# Fitting a Helical Minibinder to an Actinomycetota Toxin

The surface this binder covers, on a toxin from Actinomycetota, runs from a helix near the toxin's C-terminus across neighbouring loops and strands. It mixes hydrophobic side chains with charged groups and exposed backbone. The binder is a 72-residue miniprotein with three helices.

Target sequence: MRPQWGEVWWCDTVTAGRRPCVVLSRNAAISRLDKVLVVPATTTVRGLESEVELDPDHDAVPRWCVLNLDTPEVLPRSAFSERVGSLSFDRMQQVCRALAAAVDCR

Starting binder: MSPEEWIRSLSDEEFDRVMAAHIRRMRDRAIRRLEAAESSGLPPEELERFRRRAEAFIRTKEFNLEALARRS

Modelled complex:
Amino acid sequence: MRPQWGEVWWCDTVTAGRRPCVVLSRNAAISRLDKVLVVPATTTVRGLESEVELDPDHDAVPRWCVLNLDTPEVLPRSAFSERVGSLSFDRMQQVCRALAAAVDCR
Amino acid sequence: MSPEEWIRSLSDEEFDRVMAAHIRRMRDRAIRRLEAAESSGLPPEELERFRRRAEAFIRTKEFNLEALARRS
């Protein structure tokens, strides 16, 4: 089972322990590598354009959370334990917009 | 082009380069913060705690950068 773009997984992160993460790694060729780019979810809100709020009533996440695209992380595949689901296309558009804001900071 | 369209328009190689640049900036900022803390006059136990966390974060970002370079 390989994590794919836009999926939500429970992951053991290096900096913050076990938490839901949204996969940012793209196609199958990239995901054949044992390293996966993600954005870990947090409950800390900073009010930035680089953030996306997720709601378990509408999103495949286990609880209310925020994605902070300023803080992506690369995890080994062994850190991925349980798939929660996938974010919708519209939600991933919001993630892409937030990511653009994050990377445009100099 | 909208910001989200721009992100999706990147090839996989371009995306990894953009993300590597982003992560490199995170690492460099952490290095600068550690250097500033070392000359700030913090109490020794606070400085040691800060240094340990900063060095771990920097190592993590170096790992992230190496992984992205191998994918591209």

All structures and effects on binding here are computed, based on how a structure prediction model rates the interface, and none is measured. Each step mutates the binder and compares it with the parent sequence, meaning the best design so far.

## The binder's periphery

Step 1. Binder Pro44, in helix 3, makes no lasting contact with the target. Is proline 44 to glycine an upgrade over the parent sequence for predicted binding?

Result: No, it's a sideways move. Glycine makes no lasting contact either, and its extra flexibility seems to matter little here. The parent stays.

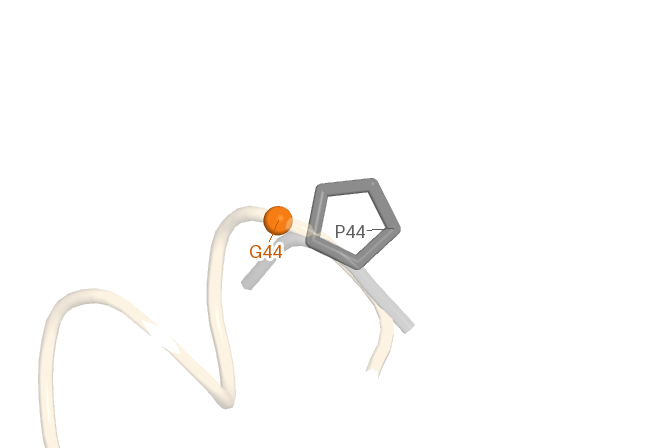
Proline 44 to glycine, with the old side chain gray and the new orange; target residues, blue in the close-ups, are too distant to appear here. Throughout, dashed lines are the polar contacts of just the one model drawn; the description keeps to bonds found in a majority of the models.

Step 2. Binder Asp28, in helix 2, also has no steady partner on the target. Is any binding benefit predicted from aspartate 28 to asparagine?

Result: No benefit, no harm. Asparagine likewise stays clear of the target, which probably explains why the charge is dispensable. The parent stays.

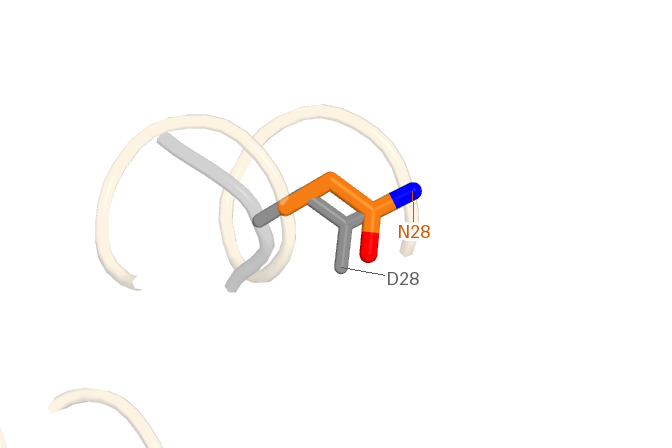
Aspartate 28 to asparagine, with no target residue near enough to draw.

## The target's C-terminal helix and neighbouring loops

Step 3. Helix 1 takes proline 3 to alanine and arginine 8 to alanine, while helix 2 takes histidine 22 to tyrosine and methionine 26 to phenylalanine. Pro3 grazes target Arg97 and Ala100, and Arg8 lies against Phe89 and hydrogen-bonds to Gln93. His22 bonds to the backbone of target Leu69 and Asp70, and Met26 touches Thr71 and Pro72. Is this variant predicted to bind less well than the parent?

Result: Yes, much weaker binding is predicted. The binder shifts, with Tyr22 reaching target Ala98 and Leu99, and Phe26 reaching Ser50. The hydrogen bonds at positions 8 and 22 vanish, as does binder Glu4's salt bridge to target Arg97. The larger rings may displace the binder, but no single mutation can be blamed. All are dropped.

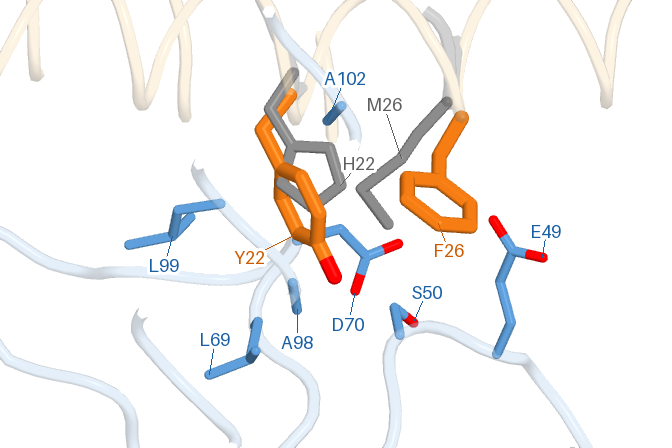
Histidine 22 to tyrosine and methionine 26 to phenylalanine near target Ser50, Leu69, Asp70 and Leu99, with the old binder laid onto the new pose.

Step 4. Binder Glu4 rests on target Gln93, Cys96 and Arg97, forming a salt bridge with the arginine. Say we engineer in glutamate 4 to threonine: is the prediction gain, loss or no real change in binding?

Result: Loss. Threonine keeps Gln93 and Cys96 but loses Arg97, probably because it is short and uncharged. Glu4 stays.

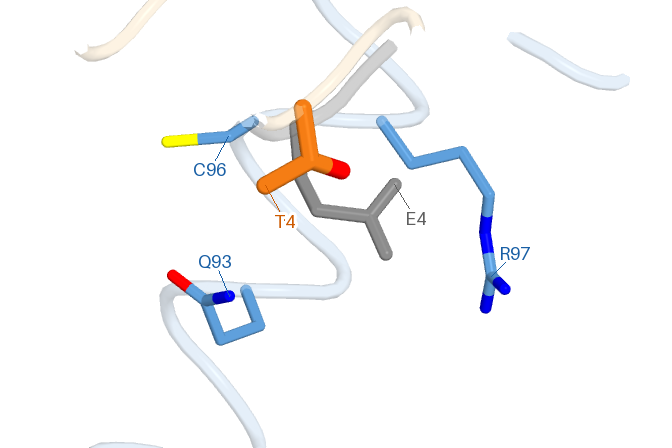
Glutamate 4 to threonine beside target Gln93, Cys96 and Arg97.

Step 5. This step combines valine 18 to threonine, methionine 26 to phenylalanine, threonine 60 to alanine and asparagine 64 to glutamate. In helix 2, Val18 touches target Val103, and Met26 touches Thr71 and Pro72. In helix 3, Thr60 meets target Val14, and Asn64 bonds to the Val74 backbone. Is predicted binding preserved, improved or reduced?

Result: Reduced, by a lot. Thr18 still meets Val103, but Phe26 leaves Pro72 and Ala60 only brushes Val14. Glu64 loses the backbone bond and sits near target Glu73. Repulsion between these like charges may contribute, though it is not tested alone. The parent stays.

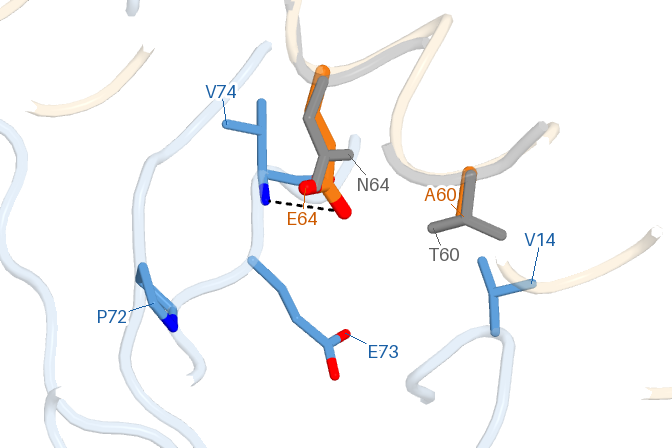
Asparagine 64 to glutamate and threonine 60 to alanine near target Val14, Glu73 and Val74.

Step 6. The mutations are proline 3 to alanine, isoleucine 7 to leucine, methionine 19 to isoleucine and methionine 26 to phenylalanine. Pro3 skims the target helix, while Ile7 sits on Cys96, Leu99 and Ala100 and makes a backbone hydrogen bond with Arg26. Met19 spans target Leu37, Pro72 and Leu99, and Met26 covers Thr71 and Pro72. Is the combination likely to hurt the interaction?

Result: Yes, it is predicted to hurt badly. Ala3 settles on Ala100, but Leu7 loses Cys96 and Arg26, and both Ile19 and Phe26 leave Pro72. All the replacements are hydrophobic, suggesting that shape matters too, though their effects cannot be separated. None is kept.

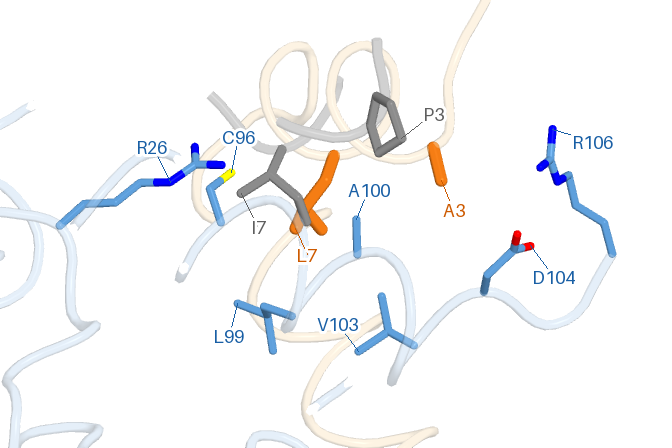
Isoleucine 7 to leucine and proline 3 to alanine near target Arg26, Cys96, Leu99 and Ala100.

Step 7. Proline 3 to isoleucine and glutamate 4 to arginine join serine 11 to glycine and aspartate 12 to glutamate. Pro3 and the salt-bridging Glu4 face target Arg97. Just past helix 1, Ser11 brushes target Arg26 and Asp12 rests against it. Is this a predicted upgrade?

Result: No, it's a large downgrade. The binder cannot be placed reliably, so its new contacts are unknown. An arginine facing Arg97 could turn attraction into repulsion, but that is only one possible cause. The parent stays.

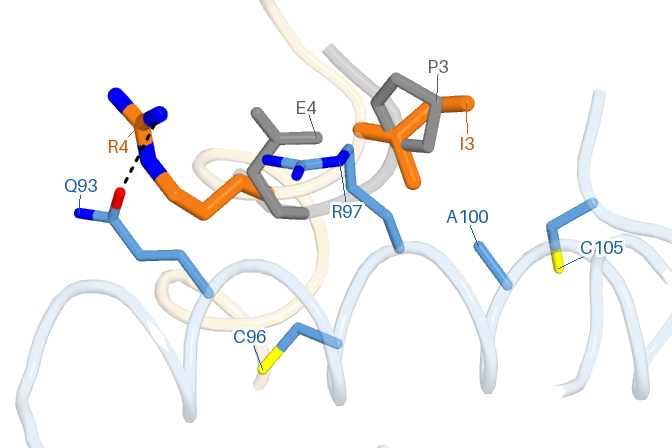
Glutamate 4 to arginine and proline 3 to isoleucine near target Gln93, Cys96, Arg97 and Ala100.

Step 8. Binder Arg8 lies against target Phe89 and Gln93, hydrogen-bonding to the latter. Is any binding benefit predicted from arginine 8 to leucine?

Result: Yes, a predicted benefit. Leucine gives up those partners and nestles against target Trp5 and Cys96. Covering these nonpolar side chains plausibly outweighs the lost hydrogen bond. This variant becomes the parent sequence.

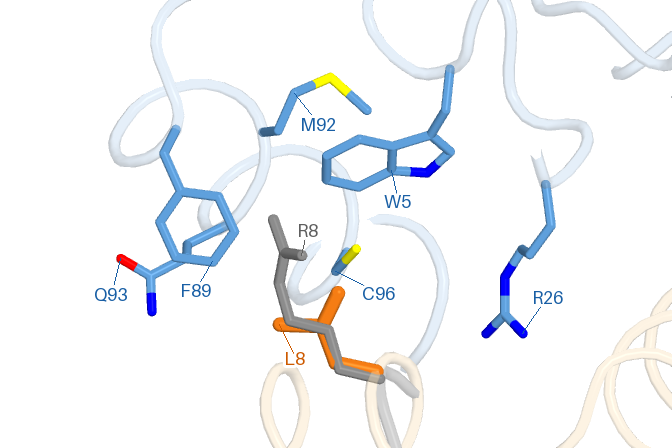
Arginine 8 to leucine among target Trp5, Phe89, Gln93 and Cys96.

Step 9. Binder His22 now bonds to the target's Leu69 backbone and touches Asp70, Pro72, Ala102 and Val103. Is weaker binding predicted from histidine 22 to tyrosine alone?

Result: Yes, weaker binding is predicted. Tyrosine keeps the Leu69 bond and bonds to Asp70 too. However, binder Ile23, Met26 and Phe63 lose target Pro72, Thr71 and Lys35, respectively. The longer side chain may disturb the surrounding fit. His22 stays.

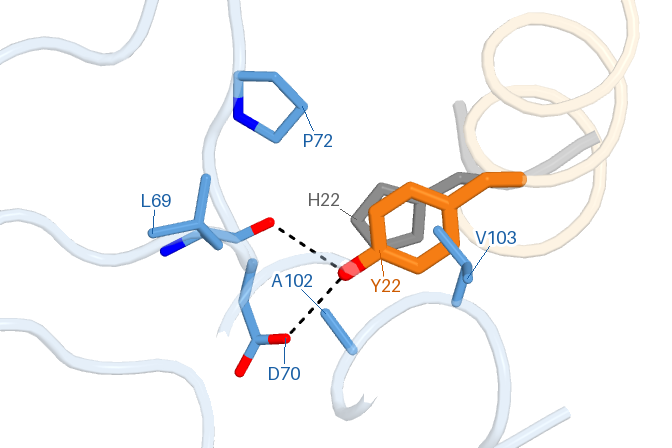
Histidine 22 to tyrosine among target Leu69, Asp70, Pro72, Ala102 and Val103.

## The target's strands and the patch around Leu37

Step 10. Say we engineer in arginine 29 to lysine, phenylalanine 57 to lysine, threonine 60 to valine and asparagine 64 to histidine. Arg29 and Phe57 have no steady target partners. In this parent, Thr60 grazes target Val14 and Thr15, and Asn64 rests on Val74. Is the prediction gain, loss or no real change?

Result: Gain. Val60 sits more firmly on Val14 and Thr15, while His64 touches Val14, Glu73 and Val74 and bonds to the Val74 backbone. Neither lysine engages the target. Binder Met26 loses its contacts, and binder Lys61 its bond to target Pro72. Closer packing by helix 3 may explain the gain, but no mutation is isolated. All four enter the parent sequence.

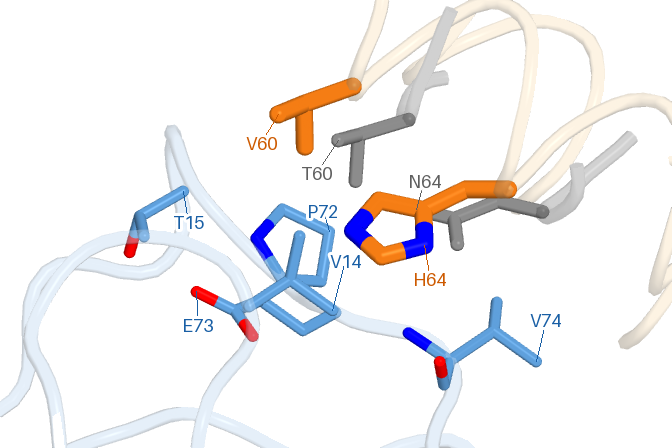
Asparagine 64 to histidine and threonine 60 to valine near target Val14, Thr15, Glu73 and Val74.

Step 11. Here come glutamate 4 to isoleucine, leucine 10 to histidine, phenylalanine 15 to tryptophan and arginine 71 to glutamine. Glu4 pairs with target Arg97, and Leu10 makes a backbone hydrogen bond with Arg26. Phe15, in helix 2, sits among target Leu24, Arg26, Leu37 and Leu99. Arg71, in helix 3, bonds to target Ser25 and the Lys35 backbone. Is predicted binding preserved, improved or reduced?

Result: Sharply reduced, with no dependable model of the complex. Losing the salt bridge, crowding the leucine patch or shortening residue 71 could each contribute. The parent stays.

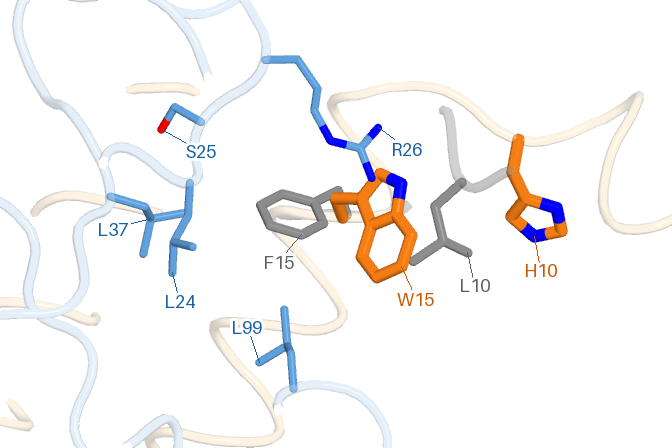
Phenylalanine 15 to tryptophan and leucine 10 to histidine, overlaid on the parent's pose near target Leu24, Arg26, Leu37 and Leu99.

Step 12. Binder Ile23, in helix 2, leans on target Pro72. Is isoleucine 23 to valine likely to hurt the interaction?

Result: Yes, it is predicted to hurt. Valine, one carbon smaller, hardly reaches the proline ring and probably leaves a gap. Ile23 stays.

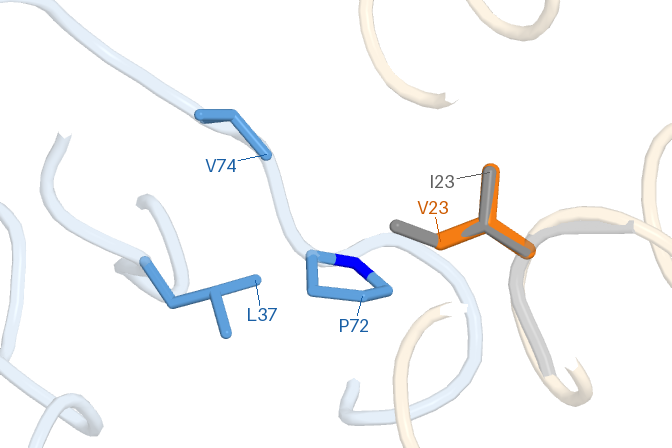
Isoleucine 23 to valine near target Leu37, Pro72 and Val74.

Step 13. Binder Ala67, in helix 3, touches target Lys35 and Val74. Is alanine 67 to isoleucine a predicted upgrade?

Result: No, it's a sideways move. Isoleucine meets the same partners, so there appears to be room for bulk but little reward. Ala67 stays.

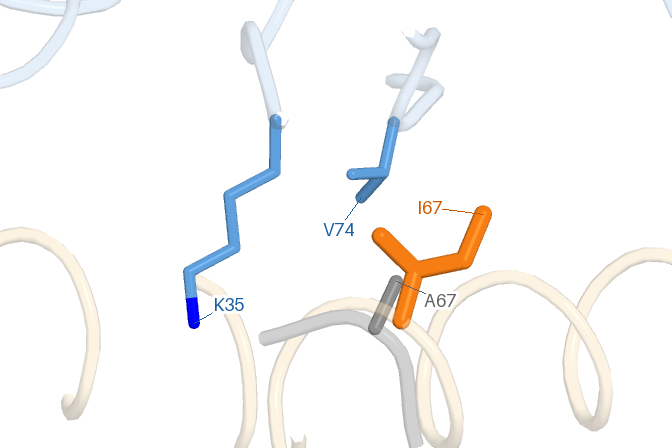
Alanine 67 to isoleucine beside target Lys35 and Val74.

Step 14. Binder Phe15 covers target Leu24, Leu37 and Leu99, alongside Arg26. Is any binding benefit predicted from phenylalanine 15 to aspartate?

Result: None. It's a severe liability, and no trustworthy placement emerges. A short, charged side chain probably suits the leucines poorly, even with an arginine nearby. Phe15 stays.

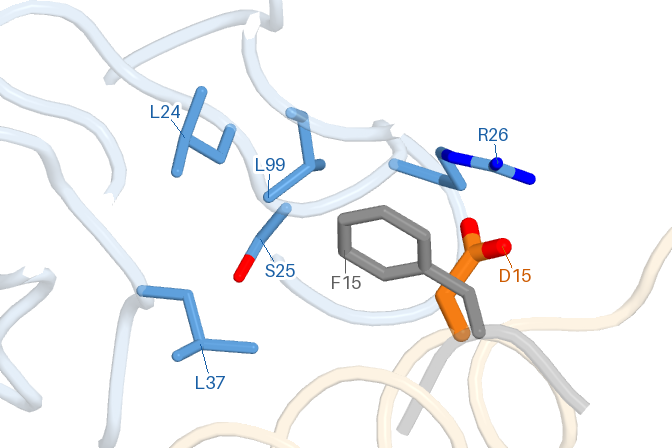
Phenylalanine 15 to aspartate, overlaid on the parent's pose near target Leu24, Arg26, Leu37 and Leu99.

Step 15. Binder Phe63, in helix 3, now rests on target Val14. Is weaker binding predicted from phenylalanine 63 to tyrosine?

Result: No, comparable binding is predicted. Tyrosine keeps the Val14 contact, and its hydroxyl finds no target partner. The parent stays.

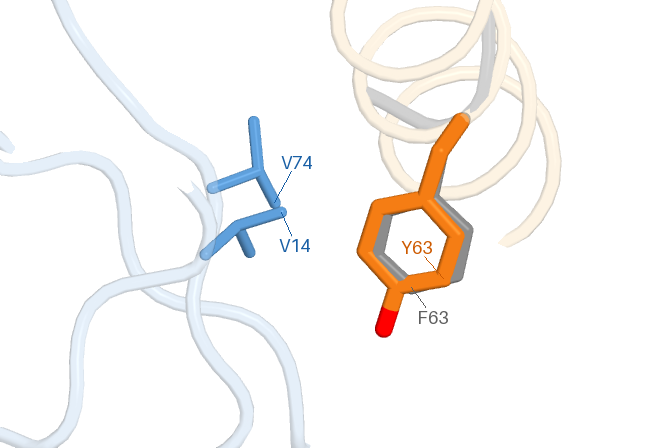
Phenylalanine 63 to tyrosine near target Val14 and Val74.

Step 16. Say we engineer in phenylalanine 15 to leucine, replacing the ring that lies among the target's leucines and Arg26. Is the prediction gain, loss or no real change?

Result: No real change. Leucine keeps Arg26 and Leu37 but loses Leu24 and Leu99. Meanwhile, binder Asp12 gains contact with target Ala29 and a salt bridge to Arg32, which may compensate. Phe15 stays.

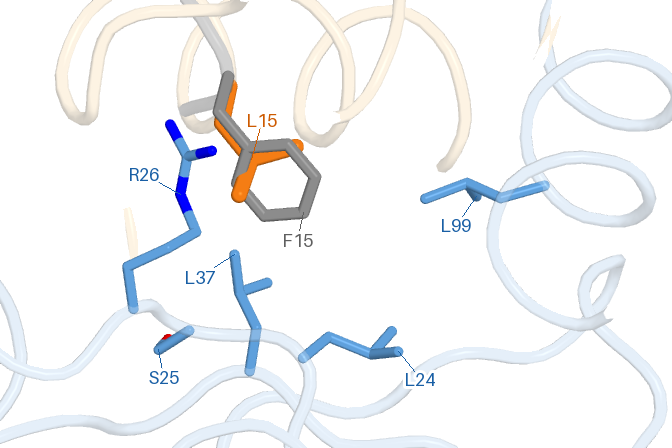
Phenylalanine 15 to leucine among target Leu24, Arg26, Leu37 and Leu99.

Step 17. At that same ring over target Leu24, Arg26, Leu37 and Leu99, is predicted binding preserved, improved or reduced following phenylalanine 15 to methionine?

Result: Greatly reduced, and the binder's position becomes uncertain. Hydrophobicity alone appears insufficient. The flexible, unbranched chain may fit less well than phenylalanine or leucine, but no contacts are available to confirm this. Phe15 stays.

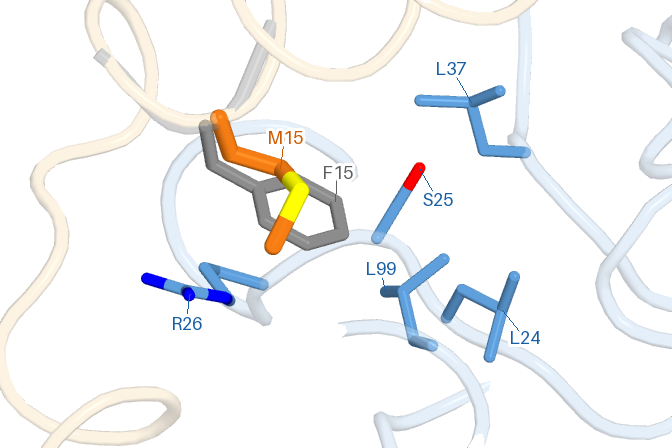
Phenylalanine 15 to methionine, overlaid on the parent's pose near target Leu24, Arg26, Leu37 and Leu99.

Step 18. Binder Phe63 has target Val14 as its partner. Is phenylalanine 63 to alanine likely to hurt the interaction?

Result: No, the predicted interaction stays about the same. Alanine loses Val14, and binder Arg25 and Ala67 lose target Cys105 and Val74, respectively. The ring apparently contributes little. The parent stays.

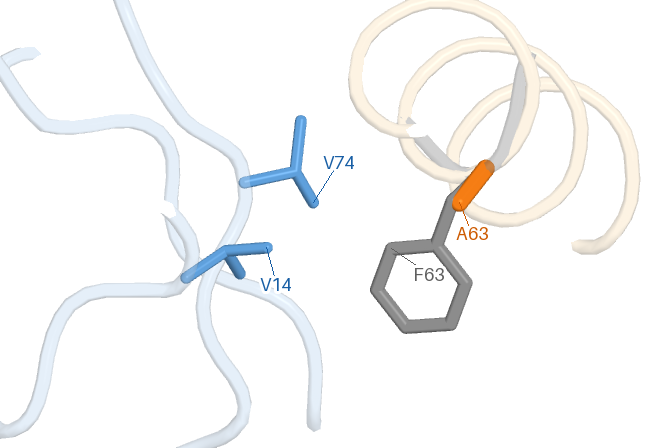
Phenylalanine 63 to alanine near target Val14 and Val74.

Step 19. Binder Leu68, in helix 3, touches target Leu37 and Val74. Is leucine 68 to isoleucine a predicted upgrade?

Result: No, it's a sideways move. Isoleucine keeps Val74 and loses Leu37, suggesting that this contact is dispensable. Leu68 stays.

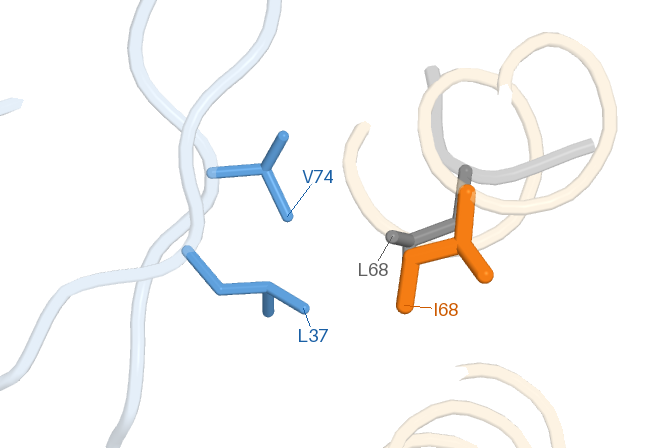
Leucine 68 to isoleucine beside target Leu37 and Val74.

## The whole interface

The best design comes from step 10. It carries Leu8, Lys29, Lys57, Val60 and His64, has a confidently modelled interface, and is predicted to bind better than the starting design.

Final binder: MSPEEWILSLSDEEFDRVMAAHIRRMRDKAIRRLEAAESSGLPPEELERFRRRAEAKIRVKEFHLEALARRS

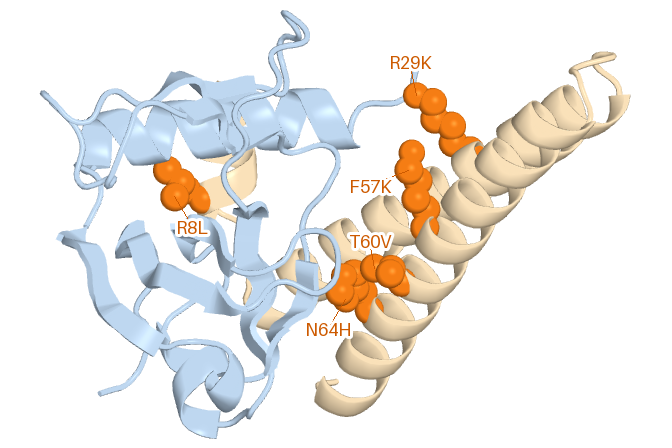
The final complex, with the target pale blue, the binder pale orange and side chains that differ from the start as orange spheres.

Along the target's C-terminal helix, the predictions favor binder Glu4 opposite Arg97 and a leucine at position 8 against Trp5 and Cys96. On helix 2, they favor phenylalanine or leucine at 15 by the target's leucine patch, histidine at 22 by the Leu69 backbone, and isoleucine at 23 to reach Pro72. Binder Ile7, Met19 and Arg71 also span the interface, but are never varied alone.

On helix 3, Val60 and His64 are favored as part of a group, covering target Val14, Thr15 and Val74. Binder positions 28, 44, 63, 67 and 68 tolerate the replacements tried.

The predictions argue against threonine at 4, aspartate or methionine at 15, tyrosine at 22 and valine at 23. Phenylalanine at 26 and a negative charge facing target Glu73 also merit caution, though both appear only alongside other mutations.